# Antibody mutations against an HTH cro/C1-type domain-containing protein

The target is an HTH cro/C1-type domain-containing protein: MSRTQPEDEDAGHRVRCHLDRLLAARGMTLVELSQRAGVSVVNLSVLKNDRARAVRFSTLTAVCDALGCQPGELLSVDPV

Starting antibody, with VH and VL each numbered sequentially: VH: QVQLQESGPGLVKPSQTLSLSCTVSGGSVSDSYYFWSWIRQYPGKGLEWIGYINADGTIVYNPSLKSRITISQHTSENQFSLKLNSVTVADTAVYYCARLVAGSSDGAYFDIWGQGTMVTVSS VL: QSVLTQPPSASGSPGQSVTISCTGTSSDVGLIDFVSWYQHHPGKAPKLIISEVNKRPSGVPDRFSGSKSGNTASLTVSGLQAEDEAEYYCSSMGKGGLYVFGGGTKLTVL

Predicted starting complex, target first:
């Protein structure tokens, strides 16, 4: 696969995932979230580590339902 | 192009600890996007997943083996390892390391495998 | 419990098509939705042939295809060649991140 320009990749995305904080507040592991949301632990890890380039709305719904949170608690955009 | 290569002793005595390493070349074991995994095949049987590790601290083991398994990362050597305690003849197998990747929707699969190393447990 | 069931063997003549099934149990609904298939020649590393039910990695011939229906995934090998003689495993990730392989199917090319 041909690489895009590096500045386009980094400059286009300041989305941060707060799974670590949300899991800690609930005493829940990533594996346990995987079971409850029906999302693989590998895909949750990618999301948790801010390595996801996209998230499906169905995944977002399932994770938020399992955590008892809204999407805005799960994801934020870092200021410039 | 990422390559994986297993190394370790080919013969282990019963009750001892089996120790294997997997060397990653063309990539980094510290890349938290990937899970680094061990799989084995007993002669005449199918593939059995052992466990995987991620640089973010996530570790998952096969429950049938979990009491005897330790998987670790060794960043300075760009390796990850398997230790299997208290081996018996039933642990005689070809051991593979493999890279586990996230599917685009969900799920996961092993996209890159090592060549495998035969380990015989015999007195 | 084993959650992915494959026939132990399959066969076909050169040029024919063979389909290998992989059936999930009812207790693991959804496991089939993300099935991968591996080809394993004895003495060599397993090789990914199909990911995510029907996606073919670069370098895998288009005579390999995957599909699913209900709780069964299928690998179809068309235009059988001698080198297709191998063991074939379906696999998926289950609850809690536990990875599972099917029991394997030995494909014989007659």
């Amino acid at each position: 696969m041909s690489r895009t320009q590096p500045e386009d990749e980094d400059a286009g995305h300041r989305v941060r995932c707060h799974l670590d904080r949300l899991l800690a507040a609930r005493g829940m592991t990533l594996v346990e979230l995987s079971q409850r949301a029906g999302v693989s632990v590998v895909n949750l890890s990618v999301l948790k580590n801010d390595r996801a380039r996209a998230v499906r709305f169905s995944t977002l719904t399932a994770v938020c339902d399992a955590l008892g949170c809204q999407p805005g608690e799960l994801l934020s955009v870092d200021p410039v | 192009q990422v390559q994986l290569q297993e190394s370790g002793p080919g013969l282990v005595k019963p009750s001892q600890t089996l120790s294997l390493s997997c060397t990653v070349s063309g990539g980094s074991v510290s890349d938290s996007y990937y899970f680094w995994s061990w799989i084995r095949q007993y002669p005449g049987k199918g593939l059995e997943w052992i466990g995987y590790i991620n640089a973010d601290g996530t570790i998952v083991y096969n429950p049938s083996l979990k009491s005897r398994i330790t998987i670790s990362q060794h960043t300075s050597e760009n390796q990850f390892s398997l230790k299997l305690n208290s081996v018996t003849v039933a642990d005689t197998a070809v051991y593979y390391c493999a890279r586990l990747v996230a599917g685009s929707s969900d799920g996961a699969y092993f996209d890159i495998w090592g060549q495998g190393t035969m380990v015989t447990v015999s007195s | 419990q084993s959650v992915l069931t494959q026939p132990p063997s399959a066969s076909g003549s050169p040029g024919q098509s063979v389909t290998i099934s992989c059936t999930g149990t009812s207790s693991d609904v959804g496991l089939i939705d993300f099935v991968s298939w591996y080809q394993h020649h004895p003495g060599k590393a397993p090789k990914l042939i199909i990911s995510e039910v029907n996606k073919r990695p670069s370098g895998v011939p288009d005579r390999f295809s995957g599909s699913k229906s209900g709780n069964t995934a299928s690998l179809t090998v068309s235009g059988l060649q001698a080198e297709d003689e191998a063991e074939y495993y379906c696999s998926s990730m289950g609850k809690g991140g536990l990875y599972v392989f099917g029991g394997g199917t030995k494909l014989t090319v007659l």

All structures and binding outcomes here are computer predictions, not measurements.

## Round 1: VH L100F/A108L

VH Leu100 and Ala108, in CDR-H3, both rest against the target's Val42. What happens when they grow to phenylalanine and leucine?

Computed binding goes down. The variant has no reliable pose, so its contacts are unknown. The space around Val42 may be too tight for extra bulk, though either mutation could be responsible.

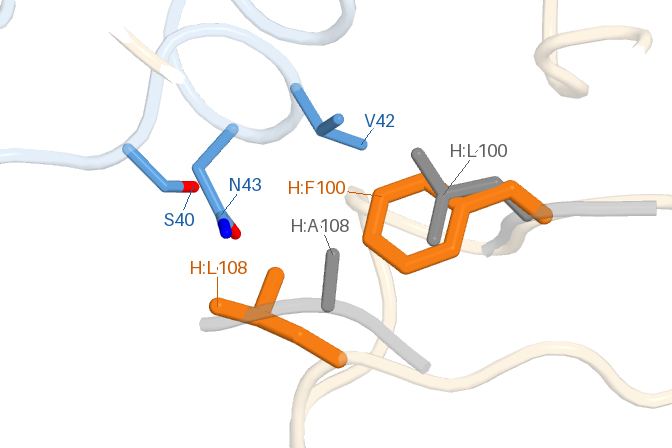
VH L100F/A108L laid onto the earlier pose near Ser40, Val42 and Asn43, with old side chains gray, new ones orange and target residues blue. In every panel, a dashed line is a polar contact in that particular model; a bond that most other predictions lack is treated as absent in the text.

## Round 2: VH Y33Q

In CDR-H1, VH Tyr33 lies against target Val46 and Arg51. How does glutamine compare?

The ranking hardly moves. Gln33 keeps Arg51 but loses Val46, and some CDR-H3 contacts with target Val42 and Asn43 drop away. The ring appears dispensable here, but the parent sequence stays.

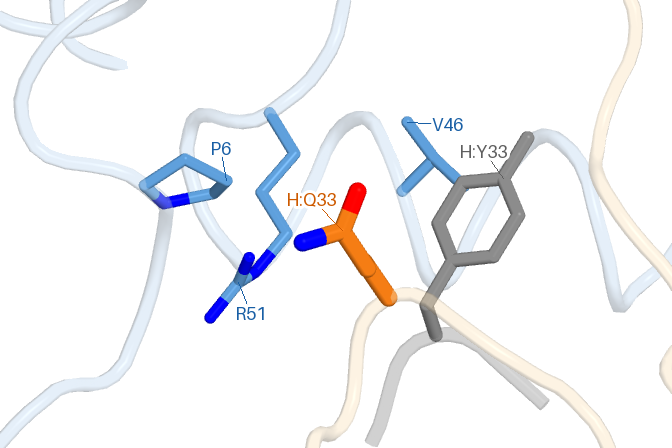
VH Y33Q beside target Val46 and Arg51.

## Round 3: VL G96L

VL Gly96, in CDR-L3, only grazes target Ser34 and Gln35. What does a leucine side chain do here?

Computed binding holds level, and the mutation is not kept. Leu96 merely brushes Gln35, apparently finding no hydrophobic surface to cover, while VH Leu100 and Ala108 lose touch with target Val42.

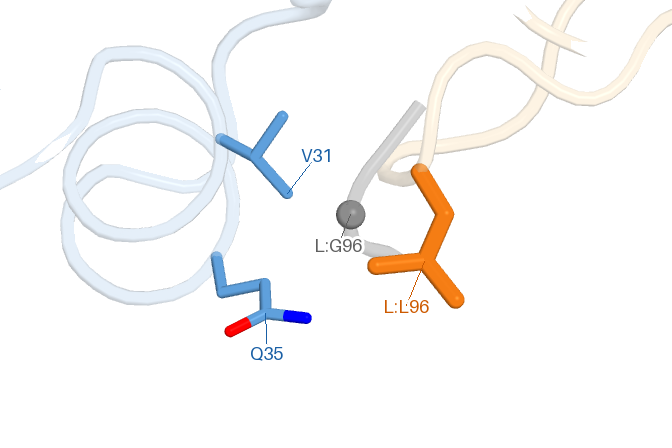
VL G96L near target Val31 and Gln35.

## Round 4: VH S32G

VH Ser32 sits at the fringe of target Ser45 and Asn49. Does removing its side chain matter?

The variant ranks alongside the parent sequence, which stays. Gly32 skims the same residues, suggesting that the hydroxyl contributes little in this pose.

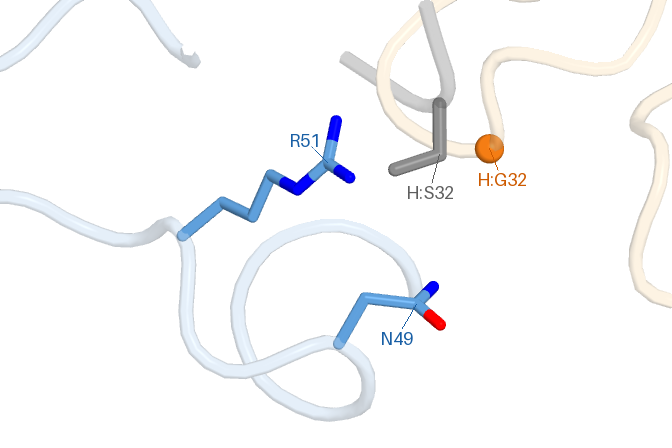
VH S32G near target Asn49 and Arg51.

## Round 5: VH Y33R with VL M93E

VH Tyr33 touches target Val46 and Arg51, while VL Met93 covers target Ser40 and Val42. What follows when both become charged?

Computed binding is essentially unchanged, so neither is adopted. Glu93 hydrogen-bonds to Ser40 and the backbone of target Val41. Arg33 puts a positive charge beside Arg51, and VH Tyr52 loses Val41. A gain and a loss may be cancelling, but this pair cannot show it.

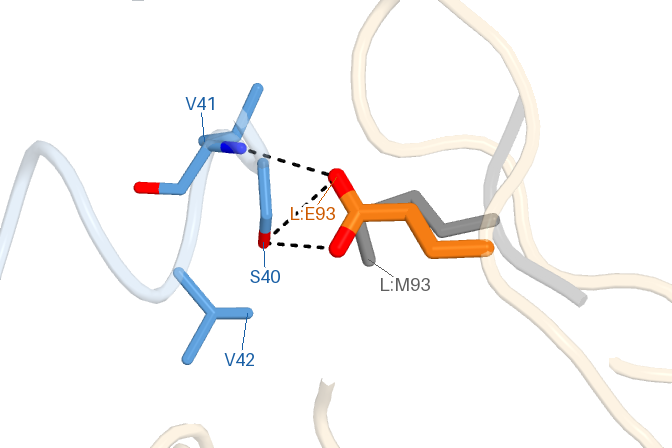
VL M93E with target Ser40, Val41 and Val42.

## Round 6: VH A102T

VH Ala102, in CDR-H3, meets target Val46. What is the effect of threonine?

The design ranks lower, and no dependable pose emerges. A branched, partly polar side chain may fit poorly where a methyl group met the valine.

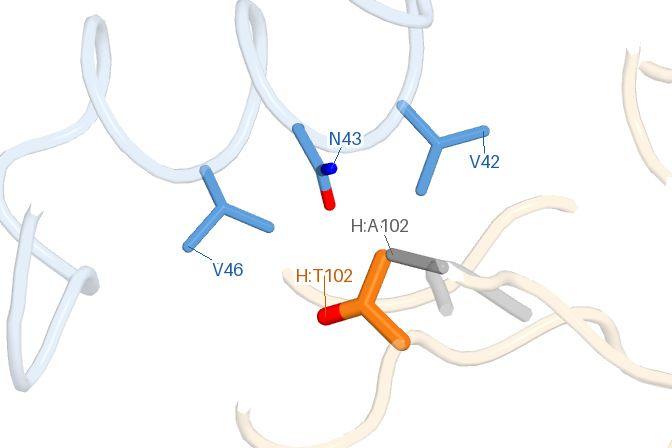
VH A102T near target Val42, Asn43 and Val46.

## Round 7: VH T58I with VL K95R

VH Thr58, in CDR-H2, lightly touches target Leu30 and Val41, and VL Lys95 just reaches target Gln35. How do isoleucine and arginine fare?

Computed binding goes up sharply, and this variant becomes the parent sequence. Ile58 settles against Val41, while Arg95 only grazes target Gly38. Elsewhere, VL Phe34 gains contact with target Arg56, and VH Asp56 loses its hydrogen bond to target Ser45. Trading a hydroxyl for hydrocarbon plausibly suits Val41, but neither mutation can be credited alone.

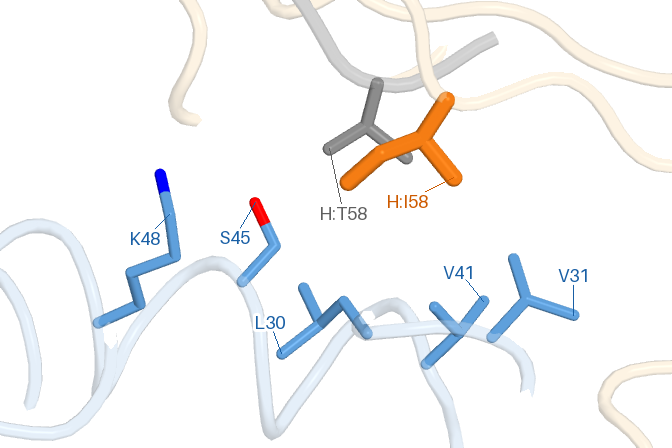
VH T58I near target Leu30, Val31 and Val41.

## Round 8: VH D56Q

VH Asp56 now forms a salt bridge with target Lys48 and a hydrogen bond with target Asn49. What changes with glutamine?

It ranks lower than the parent sequence. Gln56 makes only glancing contact with Ser45, Lys48 and Asn49. A longer, neutral amide cannot form the salt bridge, which probably explains the drop.

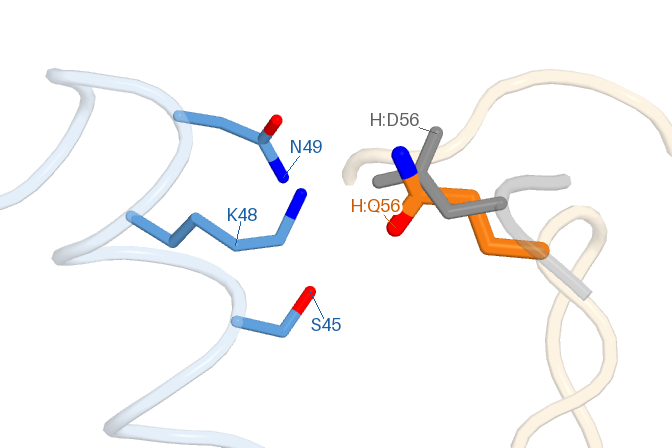
VH D56Q facing target Ser45, Lys48 and Asn49.

## Round 9: VH F35Y

The ring of VH Phe35 presses against target Val42 and Ser45. What does adding a hydroxyl do?

Computed binding goes down steeply. Tyr35 keeps that packing and even hydrogen-bonds to Ser45, so the contacts do not explain the fall. Perhaps burying the hydroxyl costs more than its bond repays.

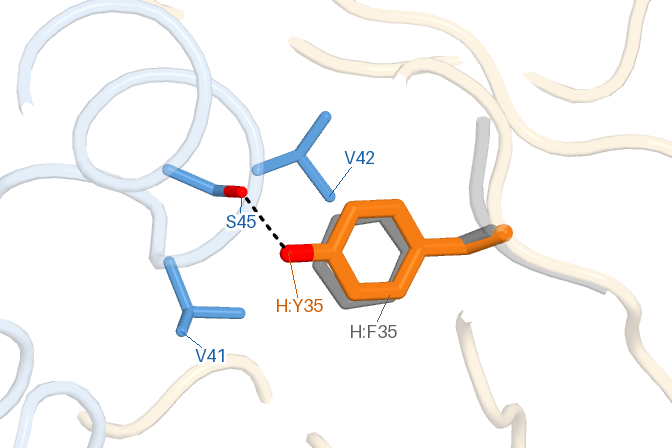
VH F35Y against target Val41, Val42 and Ser45.

## Round 10: VH D56Y/D106M

VH Asp56 engages target Lys48 and Asn49. VH Asp106 hydrogen-bonds to target Ser40 and Asn43 and pairs with target Arg56. What if they become tyrosine and methionine?

The variant ranks far lower and cannot be placed with confidence. Losing the acids that face Lys48 and Arg56 is a likely cause, though their shares cannot be separated.

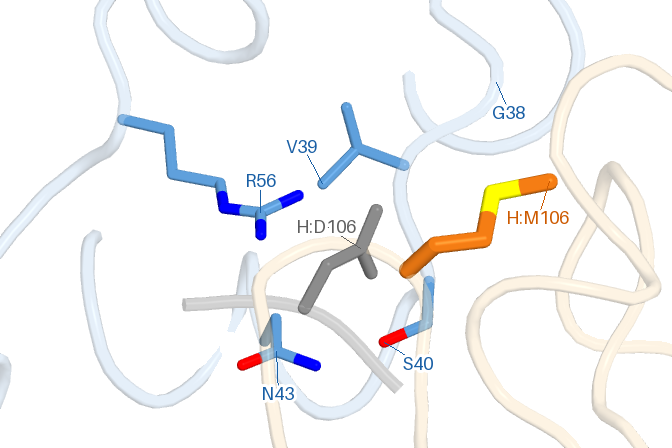
VH D106M near target Ser40, Asn43 and Arg56.

## Round 11: VH Y33K

VH Tyr33 still leans on target Val46 and Arg51. How does lysine do?

Down goes computed binding. Lys33 retains only Arg51, and the pose shifts, breaking the VH Asp31 salt bridge to Arg51 and the VH Asp56 bond to target Asn49. Glutamine lost Val46 without penalty, so charge repulsion is a suspect, although arginine was tolerated alongside another mutation in round 5.

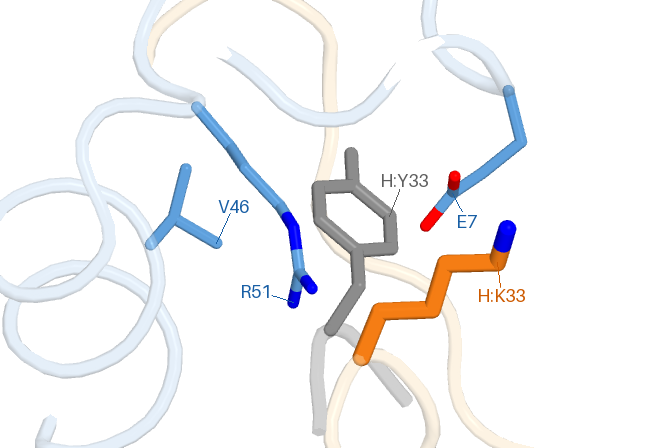
VH Y33K near target Glu7, Val46 and Arg51.

## Round 12: VL M93E

VL Met93 lies over target Ser40 and Val42. What does glutamate do on its own?

This variant ranks higher and takes over as the parent sequence. Glu93 stays against Ser40 and hydrogen-bonds to it and to the Val41 backbone. VH Phe35 now reaches Val41, and VL Arg95 engages target Gln35 and the Arg36 backbone. A carboxylate probably suits the hydrogen-bond donors where this target loop enters a helix. Arg33 may have masked the benefit in round 5, though the parent sequence also differed.

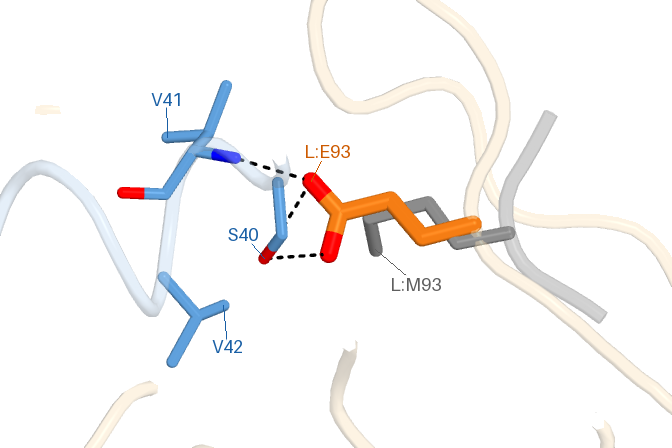
VL M93E beside target Ser40, Val41 and Val42.

## Round 13: VH Y34T

VH Tyr34 has no lasting contact with the target. What comes of threonine there?

The design ranks much lower. Thr34 makes no stable contact either, but others rearrange: VH Asp31 loses target Arg51, VH Ser105 loses target Arg56, and VH Asp106 trades the Ser40 backbone for an Arg56 salt bridge. The tyrosine may support the shape of the binding loops.

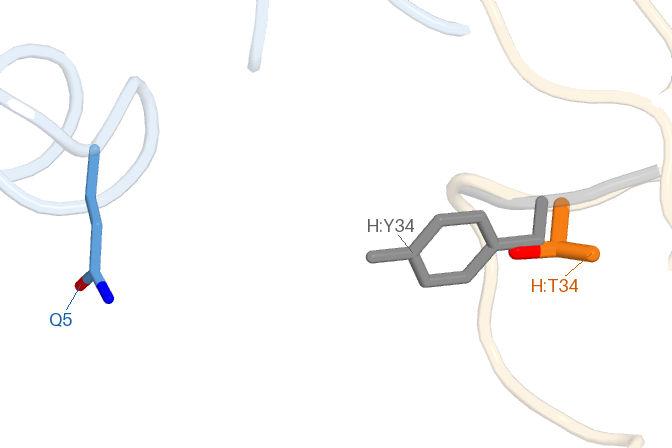
VH Y34T with target Gln5.

## Round 14: VH F35V

VH Phe35 now spans target Val41, Val42 and Ser45. How does the smaller valine compare?

Computed binding goes down by a wide margin. Val35 reaches only Val42, and VH Ser105 and VL Phe34 come away from target Arg56. Together with the tyrosine result, this suggests that the site needs a full ring without a polar tip.

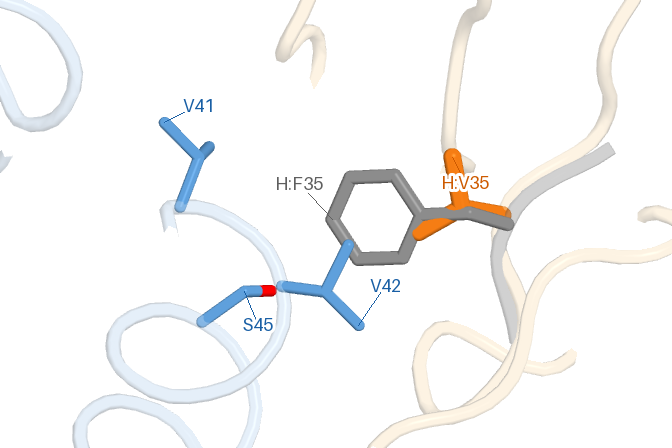
VH F35V facing target Val41, Val42 and Ser45.

## Round 15: VH Y52G with VL G97L

VH Tyr52 rests on target Val41, and the backbone of VL Gly97 hydrogen-bonds to target Ser34. What happens when one side chain is removed and another added?

The pair ranks far below the parent sequence. Gly52 loses contact, while Leu97 meets target Val31, Gln35 and Val41 but lacks the Ser34 bond. VL Glu93 and Arg95 lose their bonds to the Val41 and Gln35 backbones. The missing ring, a displaced CDR-L3 or both could be the cause.

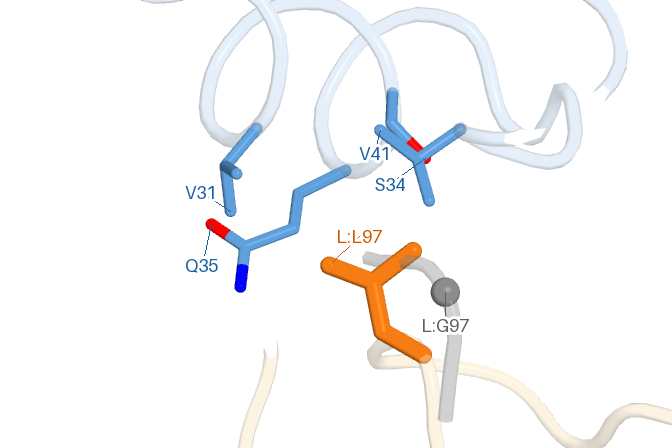
VL G97L among target Val31, Ser34, Gln35 and Val41.

## Round 16: VH D106P

VH Asp106 hydrogen-bonds to the target's Ser40 backbone and, through its own backbone, to Asn43. What does proline do in its place?

Computed binding goes down. Pro106 only brushes target Asn43, Arg56 and Thr59, and nearby packing against Arg56 is lost. Proline has no carboxylate and restricts the backbone, which probably disrupts this polar network.

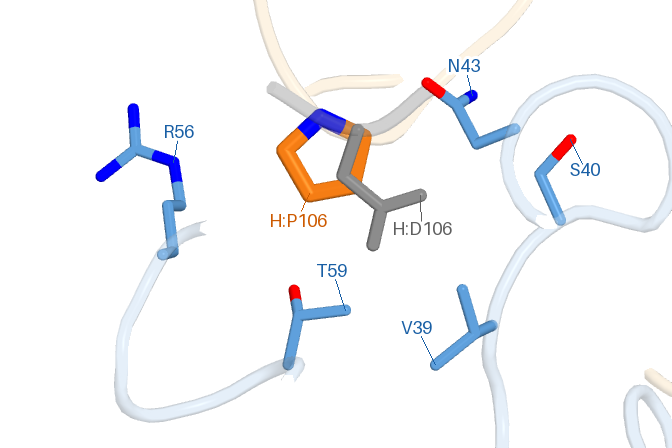
VH D106P near target Ser40, Asn43, Arg56 and Thr59.

## Round 17: VH Y33R/G103R

VH Tyr33 contacts target Val46 and Arg51, while VH Gly103 sits just within reach of target Asn43. How does arginine at both positions fare?

The ranking is much lower. The pose moves: both arginines meet target Glu7, and Arg103 also engages target Arg53. Arg33 lies near the like-charged Arg51, and the salt bridges from VH Asp31 and Asp56 vanish. Extra positive charge may suit this basic surface poorly, but neither mutation is isolated.

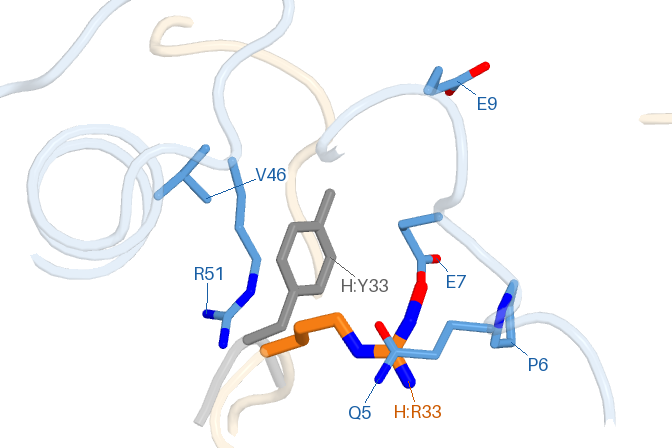
VH Y33R near target Glu7, Val46 and Arg51.

## Round 18: VH Y33W/N54E

VH Tyr33 sits against target Val46 and Arg51, and VH Asn54 skims target Ser45. What do tryptophan and glutamate bring?

Computed binding goes down heavily. Trp33 keeps the old contacts and adds target Gln5, while Glu54 only grazes Ser45 and Asn49. Farther away, VL Phe34 loses target Arg56 and VL Gly97 loses target Ser34. The larger residues may nudge the antibody out of position, but the local contacts leave the cause unclear.

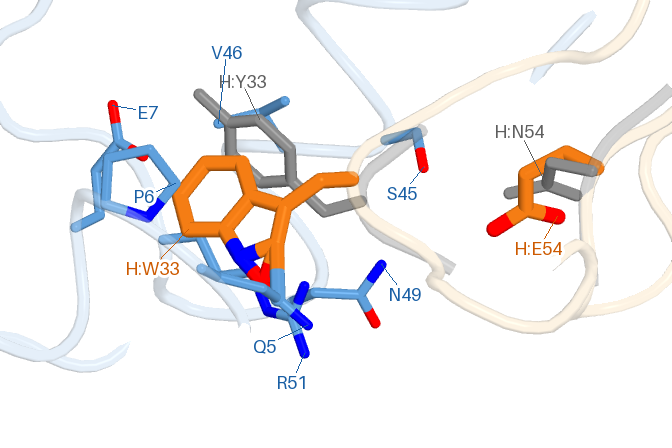
VH Y33W/N54E near target Gln5, Ser45, Val46, Asn49 and Arg51.

## The resulting design

The best design carries VH T58I and VL M93E/K95R, and it ranks far higher than the start, with a confidently predicted interface.

Its sequence: VH: QVQLQESGPGLVKPSQTLSLSCTVSGGSVSDSYYFWSWIRQYPGKGLEWIGYINADGIIVYNPSLKSRITISQHTSENQFSLKLNSVTVADTAVYYCARLVAGSSDGAYFDIWGQGTMVTVSS VL: QSVLTQPPSASGSPGQSVTISCTGTSSDVGLIDFVSWYQHHPGKAPKLIISEVNKRPSGVPDRFSGSKSGNTASLTVSGLQAEDEAEYYCSSEGRGGLYVFGGGTKLTVL

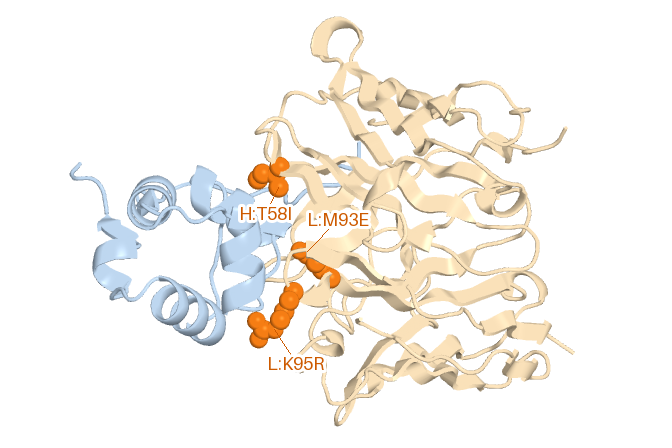
The final complex, with the target pale blue, the antibody pale orange and the mutated side chains as orange spheres.

## What this target wants from a binder

The predictions favor closely fitted hydrophobic cover over target Val41 and Val42: phenylalanine at VH 35, supported by VH Tyr52, Leu100 and Ala108. VH Ile58 and VL Arg95 help as a pair, though only the arginine has steady target contacts in the final model.

Around this patch, they favor acidic side chains: VL Glu93 at target Ser40 and the Val41 backbone, VH Asp56 at Lys48 and Asn49, and VH Asp106 at Ser40 and Asn43. VH Tyr34 is worth keeping despite its lack of direct contact.

They disfavor shrinking VH Phe35 or giving it a hydroxyl, adding bulk to CDR-H3 near target Val42 and Val46, replacing the VH aspartates at 56 and 106 with neutral residues and, more tentatively, placing positive charge beside target Arg51.